Substitutions in a minibinder against the bacterial protein F165

Target, F165: MTGRQDIVVSDDQIQVVVNRQNSQRPQQLYRNLQRLGIRNVHFIPLLEHDRNGMLTEDSLCSADWGRFLNSVFDIWVREDIQRISVRLFG

Starting minibinder: NEEREILKENIERFMEAFEEIANSPKLPKKVRALAKKAKSAFKAMKKLLDENEEDEEVLEKAWRRMISALREFIKEASGPLFEALLQ

In silico complex, binder last:
Amino acid sequence: MTGRQDIVVSDDQIQVVVNRQNSQRPQQLYRNLQRLGIRNVHFIPLLEHDRNGMLTEDSLCSADWGRFLNSVFDIWVREDIQRISVRLFG
Amino acid sequence: NEEREILKENIERFMEAFEEIANSPKLPKKVRALAKKAKSAFKAMKKLLDENEEDEEVLEKAWRRMISALREFIKEASGPLFEALLQ
């Protein structure tokens, strides 16, 4: 879109920018990543400011980020902790 | 095997992240404490894996502790950590 949702794939590694909209469907997002056959994923929360210094409508809030992470990690622990490397912090 | 190495890699990545968070004086005390707790749980599991522990009850207990600490961190600390990044 406005350059905020680039997915970079290198050697089965994906950086996923999590915004307000895709955070609402964490299971669907995660299942799509599984279908891509990735071995590494980095979830990055969208924190974007417009020209006035205000967070954009697509920017993530802390409650949605927490809910997204809870949902994704519940699936990951059950299914993929031995198959997919996940990076969140840093 | 490959699955065991990926598991160890995940554990190590999380230990490093929790260590960085726990030692970040700009972050709230609760966030740092939860990171220390989570690191300790991940470290305990890593030690058992490195030692090729075979006792299923010992492994399961460490596993449950690690997963519980991760879930608690995400539930209670991810929001405050996110808010600190906004400032």
């Amino acid at each position: 879109m406005t350059g905020r949702q680039d997915i970079v794939v290198s050697d089965d590694q994906i950086q996923v920018v999590v915004n307000r909209q895709n955070s609402q469907r964490p299971q669907q997002l995660y299942r799509n990543l599984q279908r891509l056959g990735i071995r590494n994923v980095h979830f990055i929360p969208l924190l974007e400011h417009d020209r006035n210094g205000m967070l954009t409508e697509d920017s993530l809030c802390s409650a949605d980020w927490g809910r997204f992470l809870n949902s994704v990690f519940d699936i990951w622990v059950r299914e993929d902790i031995q198959r997919i490397s996940v990076r969140l912090f840093g | 095997n490959e699955e065991r190495e990926i598991l160890k890699e995940n554990i190590e990545r999380f230990m490093e992240a929790f260590e960085e968070i726990a030692n970040s004086p700009k972050l709230p005390k609760k966030v740092r404490a939860l990171a220390k707790k989570a690191k300790s749980a991940f470290k305990a599991m890593k030690k058992l894996l490195d030692e090729n522990e075979e006792d299923e009850e010992v492994l399961e207990k460490a596993w449950r502790r690690m997963i519980s600490a991760l879930r608690e961190f995400i539930k209670e600390a991810s929001g405050p950590l996110f808010e600190a990044l906004l400032q």

All structures and changes in binding described here were predicted by computation, and none was measured.

The first mutant changed I to V at position 6, in the binder's first helix, where the isoleucine lay against target Q82 and R83. The modelled interaction got stronger, and the mutant became the parent, the design on which further substitutions were made. V6 touched the same residues, while binder R13 lost a hydrogen bond to target N40. These contacts did not explain the gain.

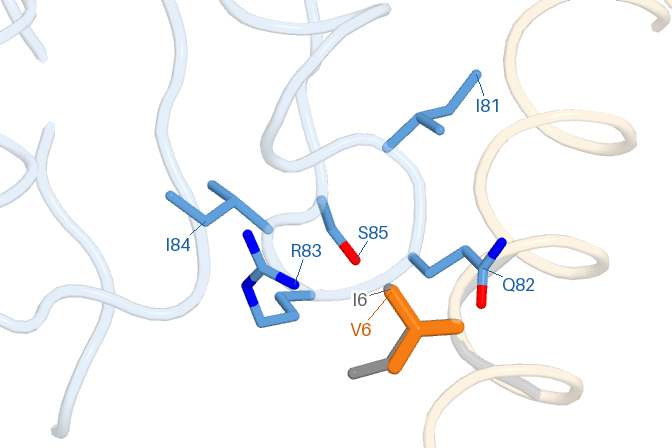
I to V at position 6 beside target I81 to S85, with the old side chain in gray, the new one in orange and target residues in blue. In every panel, a dashed line is a polar contact in that particular model; some don't hold up in repeat predictions, and the text doesn't count them.

Next came L to M at position 7, where the leucine packed against target I81 and Q82. Predicted affinity was lower, so the parent was kept. Methionine reached both residues, but its flexible chain may have fitted less snugly than branched leucine. Elsewhere, binder R71 came close to the like charge of target R78.

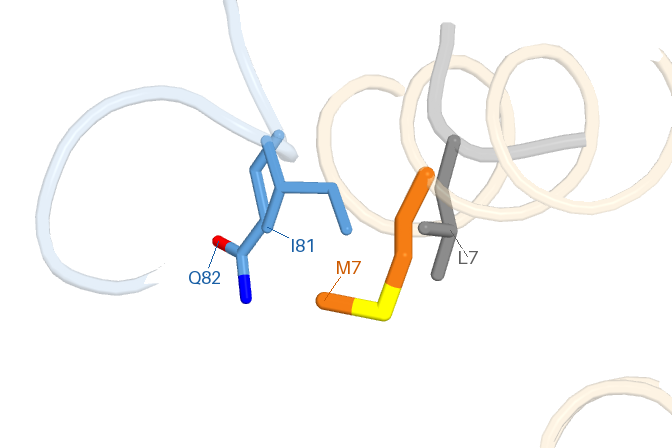
L to M at position 7, with target I81 and Q82.

Further along the first helix, R was changed to K at position 13. In the parent, this arginine rested on target R87. The substitution was predicted to be tolerated, with no real gain, and was not kept. Lysine made a hydrogen bond to target S85 instead, apparently exchanging one modest contact for another.

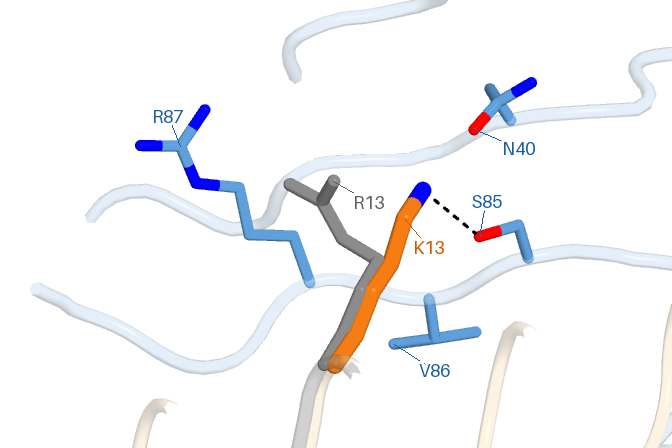
R to K at position 13, with target N40, S85, V86 and R87.

The same arginine, still against target R87, was then replaced in an R to Y substitution at position 13. This was expected to help, and the mutant became the parent. Y13 packed on R87 and hydrogen-bonded to the backbone of target L88 and F89, while binder N10 gained a hydrogen bond to R87. Tyrosine probably suited the site because its uncharged ring could lie against an arginine without repulsion while its hydroxyl reached the backbone.

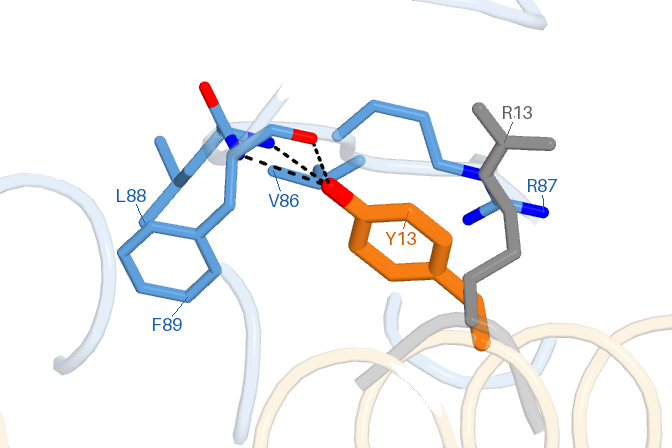
R to Y at position 13, with target V86, R87, L88 and F89.

The next mutant combined V to A at position 6 with N to F at position 10. The valine had touched target Q82 and R83. The asparagine had packed on target W76 and hydrogen-bonded to R87 and to the backbone of I81, I84 and V86. The pair was predicted to be severely damaging and was dropped. No reliable bound arrangement emerged, so there were no new contacts to read. Phenylalanine's side chain cannot form asparagine's hydrogen bonds, and alanine offers less packing surface than valine, but the effects could not be separated.

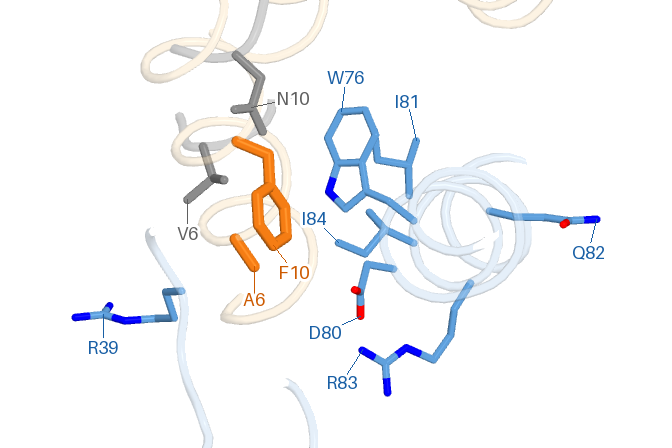
N to F at position 10 and V to A at position 6, with target residues including W76, I81, Q82, R83 and I84.

In the binder's third helix, I to F at position 67 was paired with I to V at position 74. I67 had contacted target V77, and I74 had sat against target L69, N70 and F73. The modelled interaction got much weaker, and the parent stayed. F67 touched target D74 as well as V77, and V74 kept the isoleucine's partners. However, binder N10 lost its hydrogen bond to the target V86 backbone, and binder E83 lost its hold on target S62. Such distant losses suggested that the binder had shifted, though this mutant alone could not show which substitution was responsible.

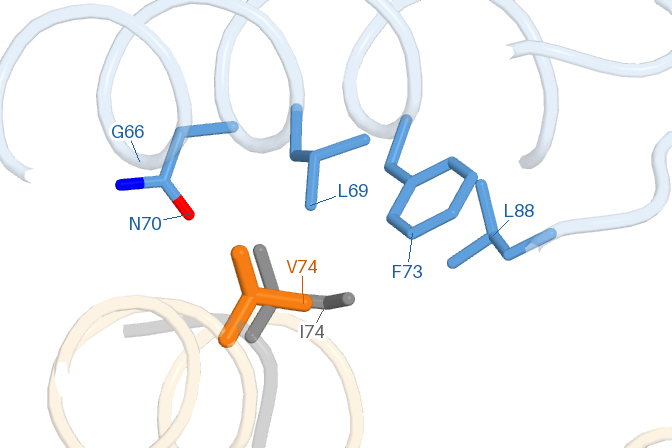
I to V at position 74, with target G66, L69, N70, F73 and L88.

N to L at position 10 was then tested alone, replacing the asparagine that lay on target W76 and bonded to R87 and the nearby backbone. Predicted affinity was far lower, and the substitution was discarded. The binder could not be placed on the target with confidence. Leucine is close to asparagine in size but has no amide, so the likely cause was the loss of hydrogen bonds, which would leave the target's backbone groups without a partner.

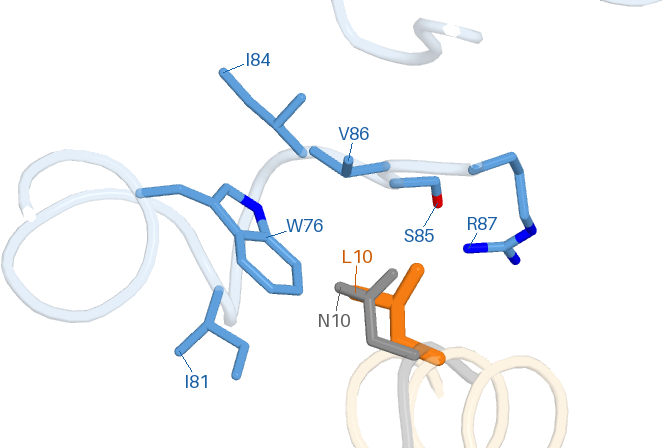
N to L at position 10, laid onto the parent's pose, with target W76, I81 and I84 to R87.

Another mutant joined V to A at position 6 with Y to R at position 13. V6 had packed on target Q82 and R83, and Y13 had lain on target R87 and bonded to the L88 and F89 backbone. Together they were expected to hurt badly, and neither was kept. Again the prediction gave no trustworthy complex. An earlier parent had docked with R13 and V6, which cast suspicion on the alanine, although it was never tested alone and losing the tyrosine probably contributed.

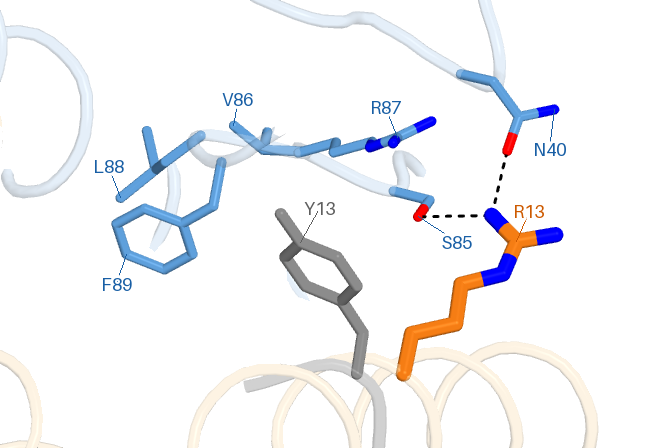
Y to R at position 13, with target N40 and S85 to F89.

K to R at position 75 altered a third-helix residue that only grazed target N70. Predicted affinity was essentially unchanged, and the parent was retained. Arginine brushed N70 just as lightly, as might be expected when one long positive side chain replaces another at the edge of an interface.

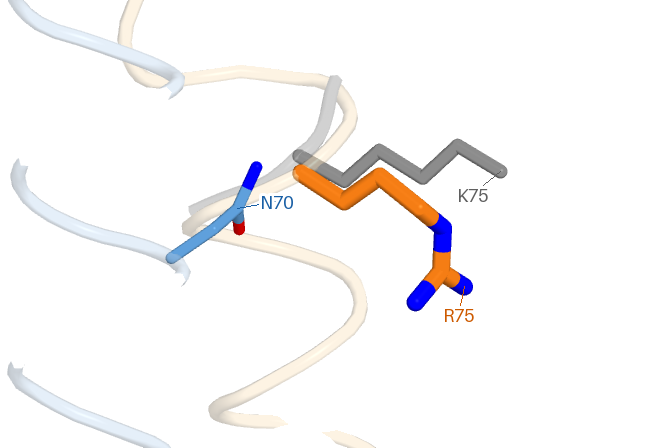
K to R at position 75, with target N70.

E to R at position 5 was next combined with G to A at position 79. E5 had no lasting contact with the target, and G79 only skimmed target S62. The pair was predicted to be advantageous, and both passed into the new parent. R5 also made no steady contact, whereas A79 packed against S62. The added methyl group may have filled a small gap, and alanine generally steadies a helix better than glycine. A contribution from the charge reversal at position 5 could not be excluded.

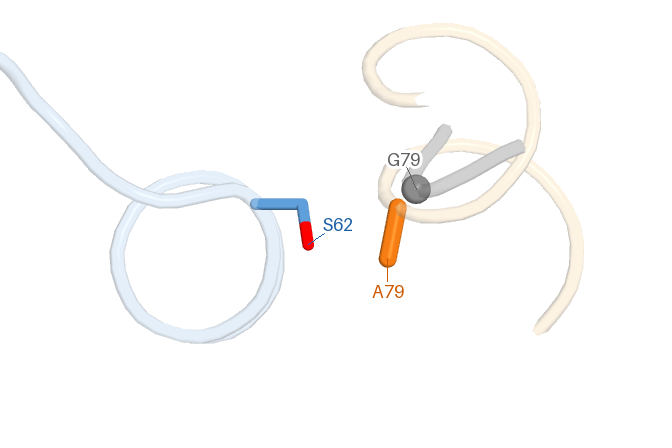
G to A at position 79, with target S62.

L to M at position 7 was tried again on this parent, where leucine still touched target I81 and Q82. The modelled interaction got weaker, and leucine stayed. This time methionine contacted Q82 but not I81, consistent with a poorer fit to the hydrophobic part of the site.

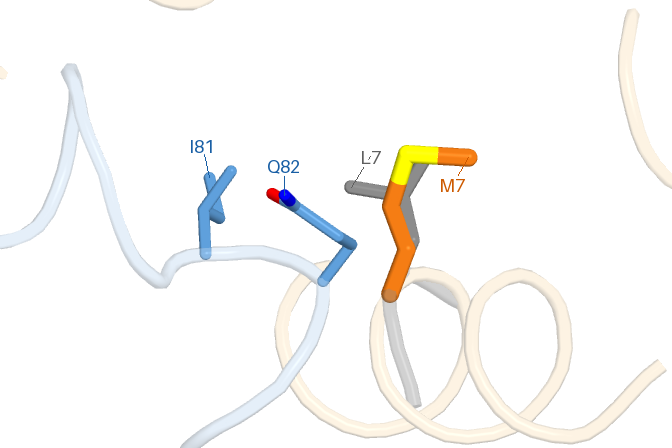
L to M at position 7 on the updated parent, with target I81 and Q82.

L to E at position 7 put a charged side chain in place of that leucine against target I81 and Q82. It was expected to hurt and was not carried forward. Glutamate packed on Q82 and hydrogen-bonded to it, but lost I81. The new bond apparently did not repay the lost hydrophobic contact.

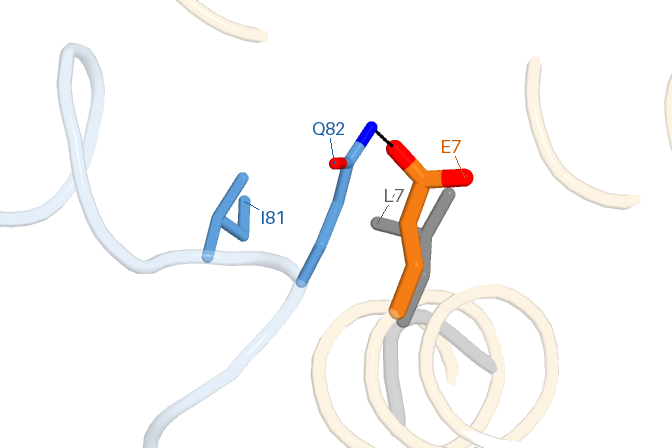
L to E at position 7, with target I81 and Q82.

I to V at position 74 was then made alone, shortening the side chain that rested on target L69, N70 and F73. It was predicted to be tolerated, and the parent was left as it was. Valine kept those contacts, although binder F82 no longer touched target L60. This pointed to the bulky F67 as the likelier source of trouble in the earlier pair, with the caveat that the parent had since changed.

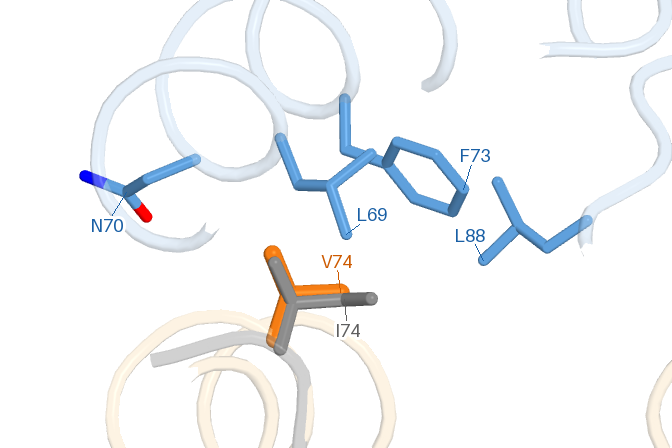
I to V at position 74, with target L69, N70, F73 and L88.

F to T at position 82 replaced a third-helix ring nestled among target P45, L47, L60, C61, S62 and W65. Predicted affinity fell steeply, and the mutant was set aside. Threonine reached only L47. Binder L85 picked up contacts with target P45 and L47, but binder A79 lost its packing on target S62, and the hydrogen bonds from binder E83 to S62 and from binder N10 to the target V86 backbone disappeared. A small polar residue probably left this largely hydrophobic pocket unfilled and loosened the rest of the interface.

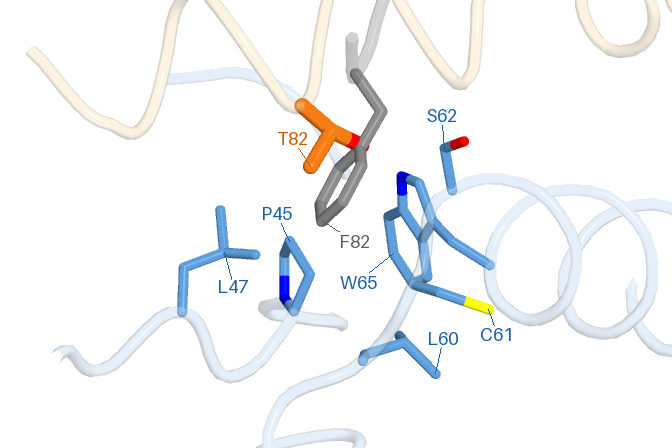
F to T at position 82, with target P45, L47, L60, C61, S62 and W65.

R to M at position 71 removed a third-helix arginine that formed a salt bridge with target D74 but also sat near the positive target R78. The modelled interaction got stronger, and this mutant became the parent. Methionine packed against target F73, D74 and V77. Hydrophobic contact and relief from charge repulsion together seemed to outweigh the salt bridge.

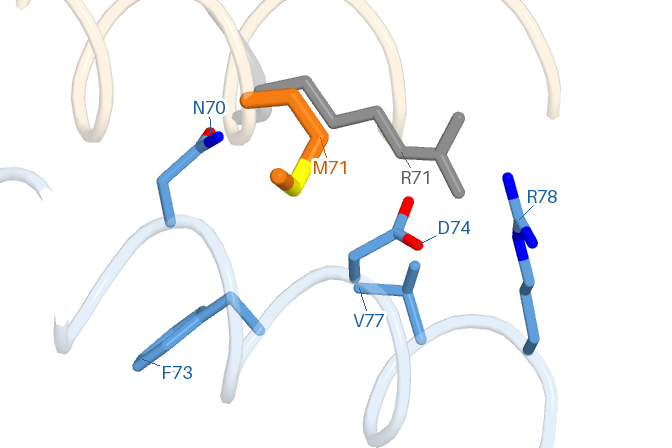
R to M at position 71, with target N70, F73, D74, V77 and R78.

Next door, L was changed to M at position 70, where the leucine lay on target F73. This was predicted to be damaging, and the parent was kept. Methionine also touched F73, so the contacts gave no clear reason, though its greater flexibility may have been a cost.

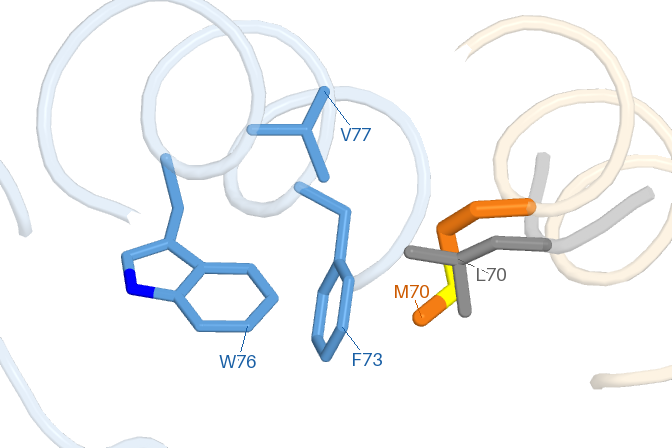
L to M at position 70, with target F73, W76 and V77.

The best design overall carried E to R at position 5, I to V at position 6, R to Y at position 13, R to M at position 71 and G to A at position 79. Its predicted binding was far stronger than that of the starting design, and its interface was modelled with confidence.

Final minibinder: NEERRVLKENIEYFMEAFEEIANSPKLPKKVRALAKKAKSAFKAMKKLLDENEEDEEVLEKAWRRMISALMEFIKEASAPLFEALLQ

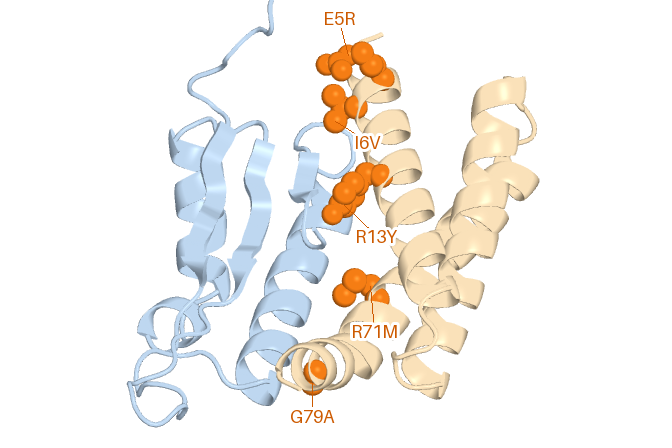
The whole final complex, with the target in pale blue, the binder in pale orange and side chains that differ from the start as orange spheres.

For the binder's first helix, the predictions favored hydrogen bonds to the target backbone, from asparagine at position 10 to I81, I84 and V86 and from tyrosine at position 13 to L88 and F89. Beside these, they favored valine at position 6 and leucine at position 7 against the target loop from I81 to R83. Binder F14 also packed among target F73, W76, V86 and F89, but was never varied.

For the third helix, they favored the large ring of F82 in the pocket around target L47 and W65, and hydrophobic side chains along the target helix bearing F73 and V77: isoleucine at position 67, leucine at 70, methionine at 71 and isoleucine or valine at 74. Alanine at position 79 was favored in combination with arginine at 5, and position 75 accepted lysine or arginine. They argued against a hydrophobic residue at position 10, a small polar one at 82, methionine at 7 or 70, glutamate at 7 and a positive charge close to target R78. Alanine at position 6 and phenylalanine at 67 also looked unfavorable, though each was seen only alongside another substitution.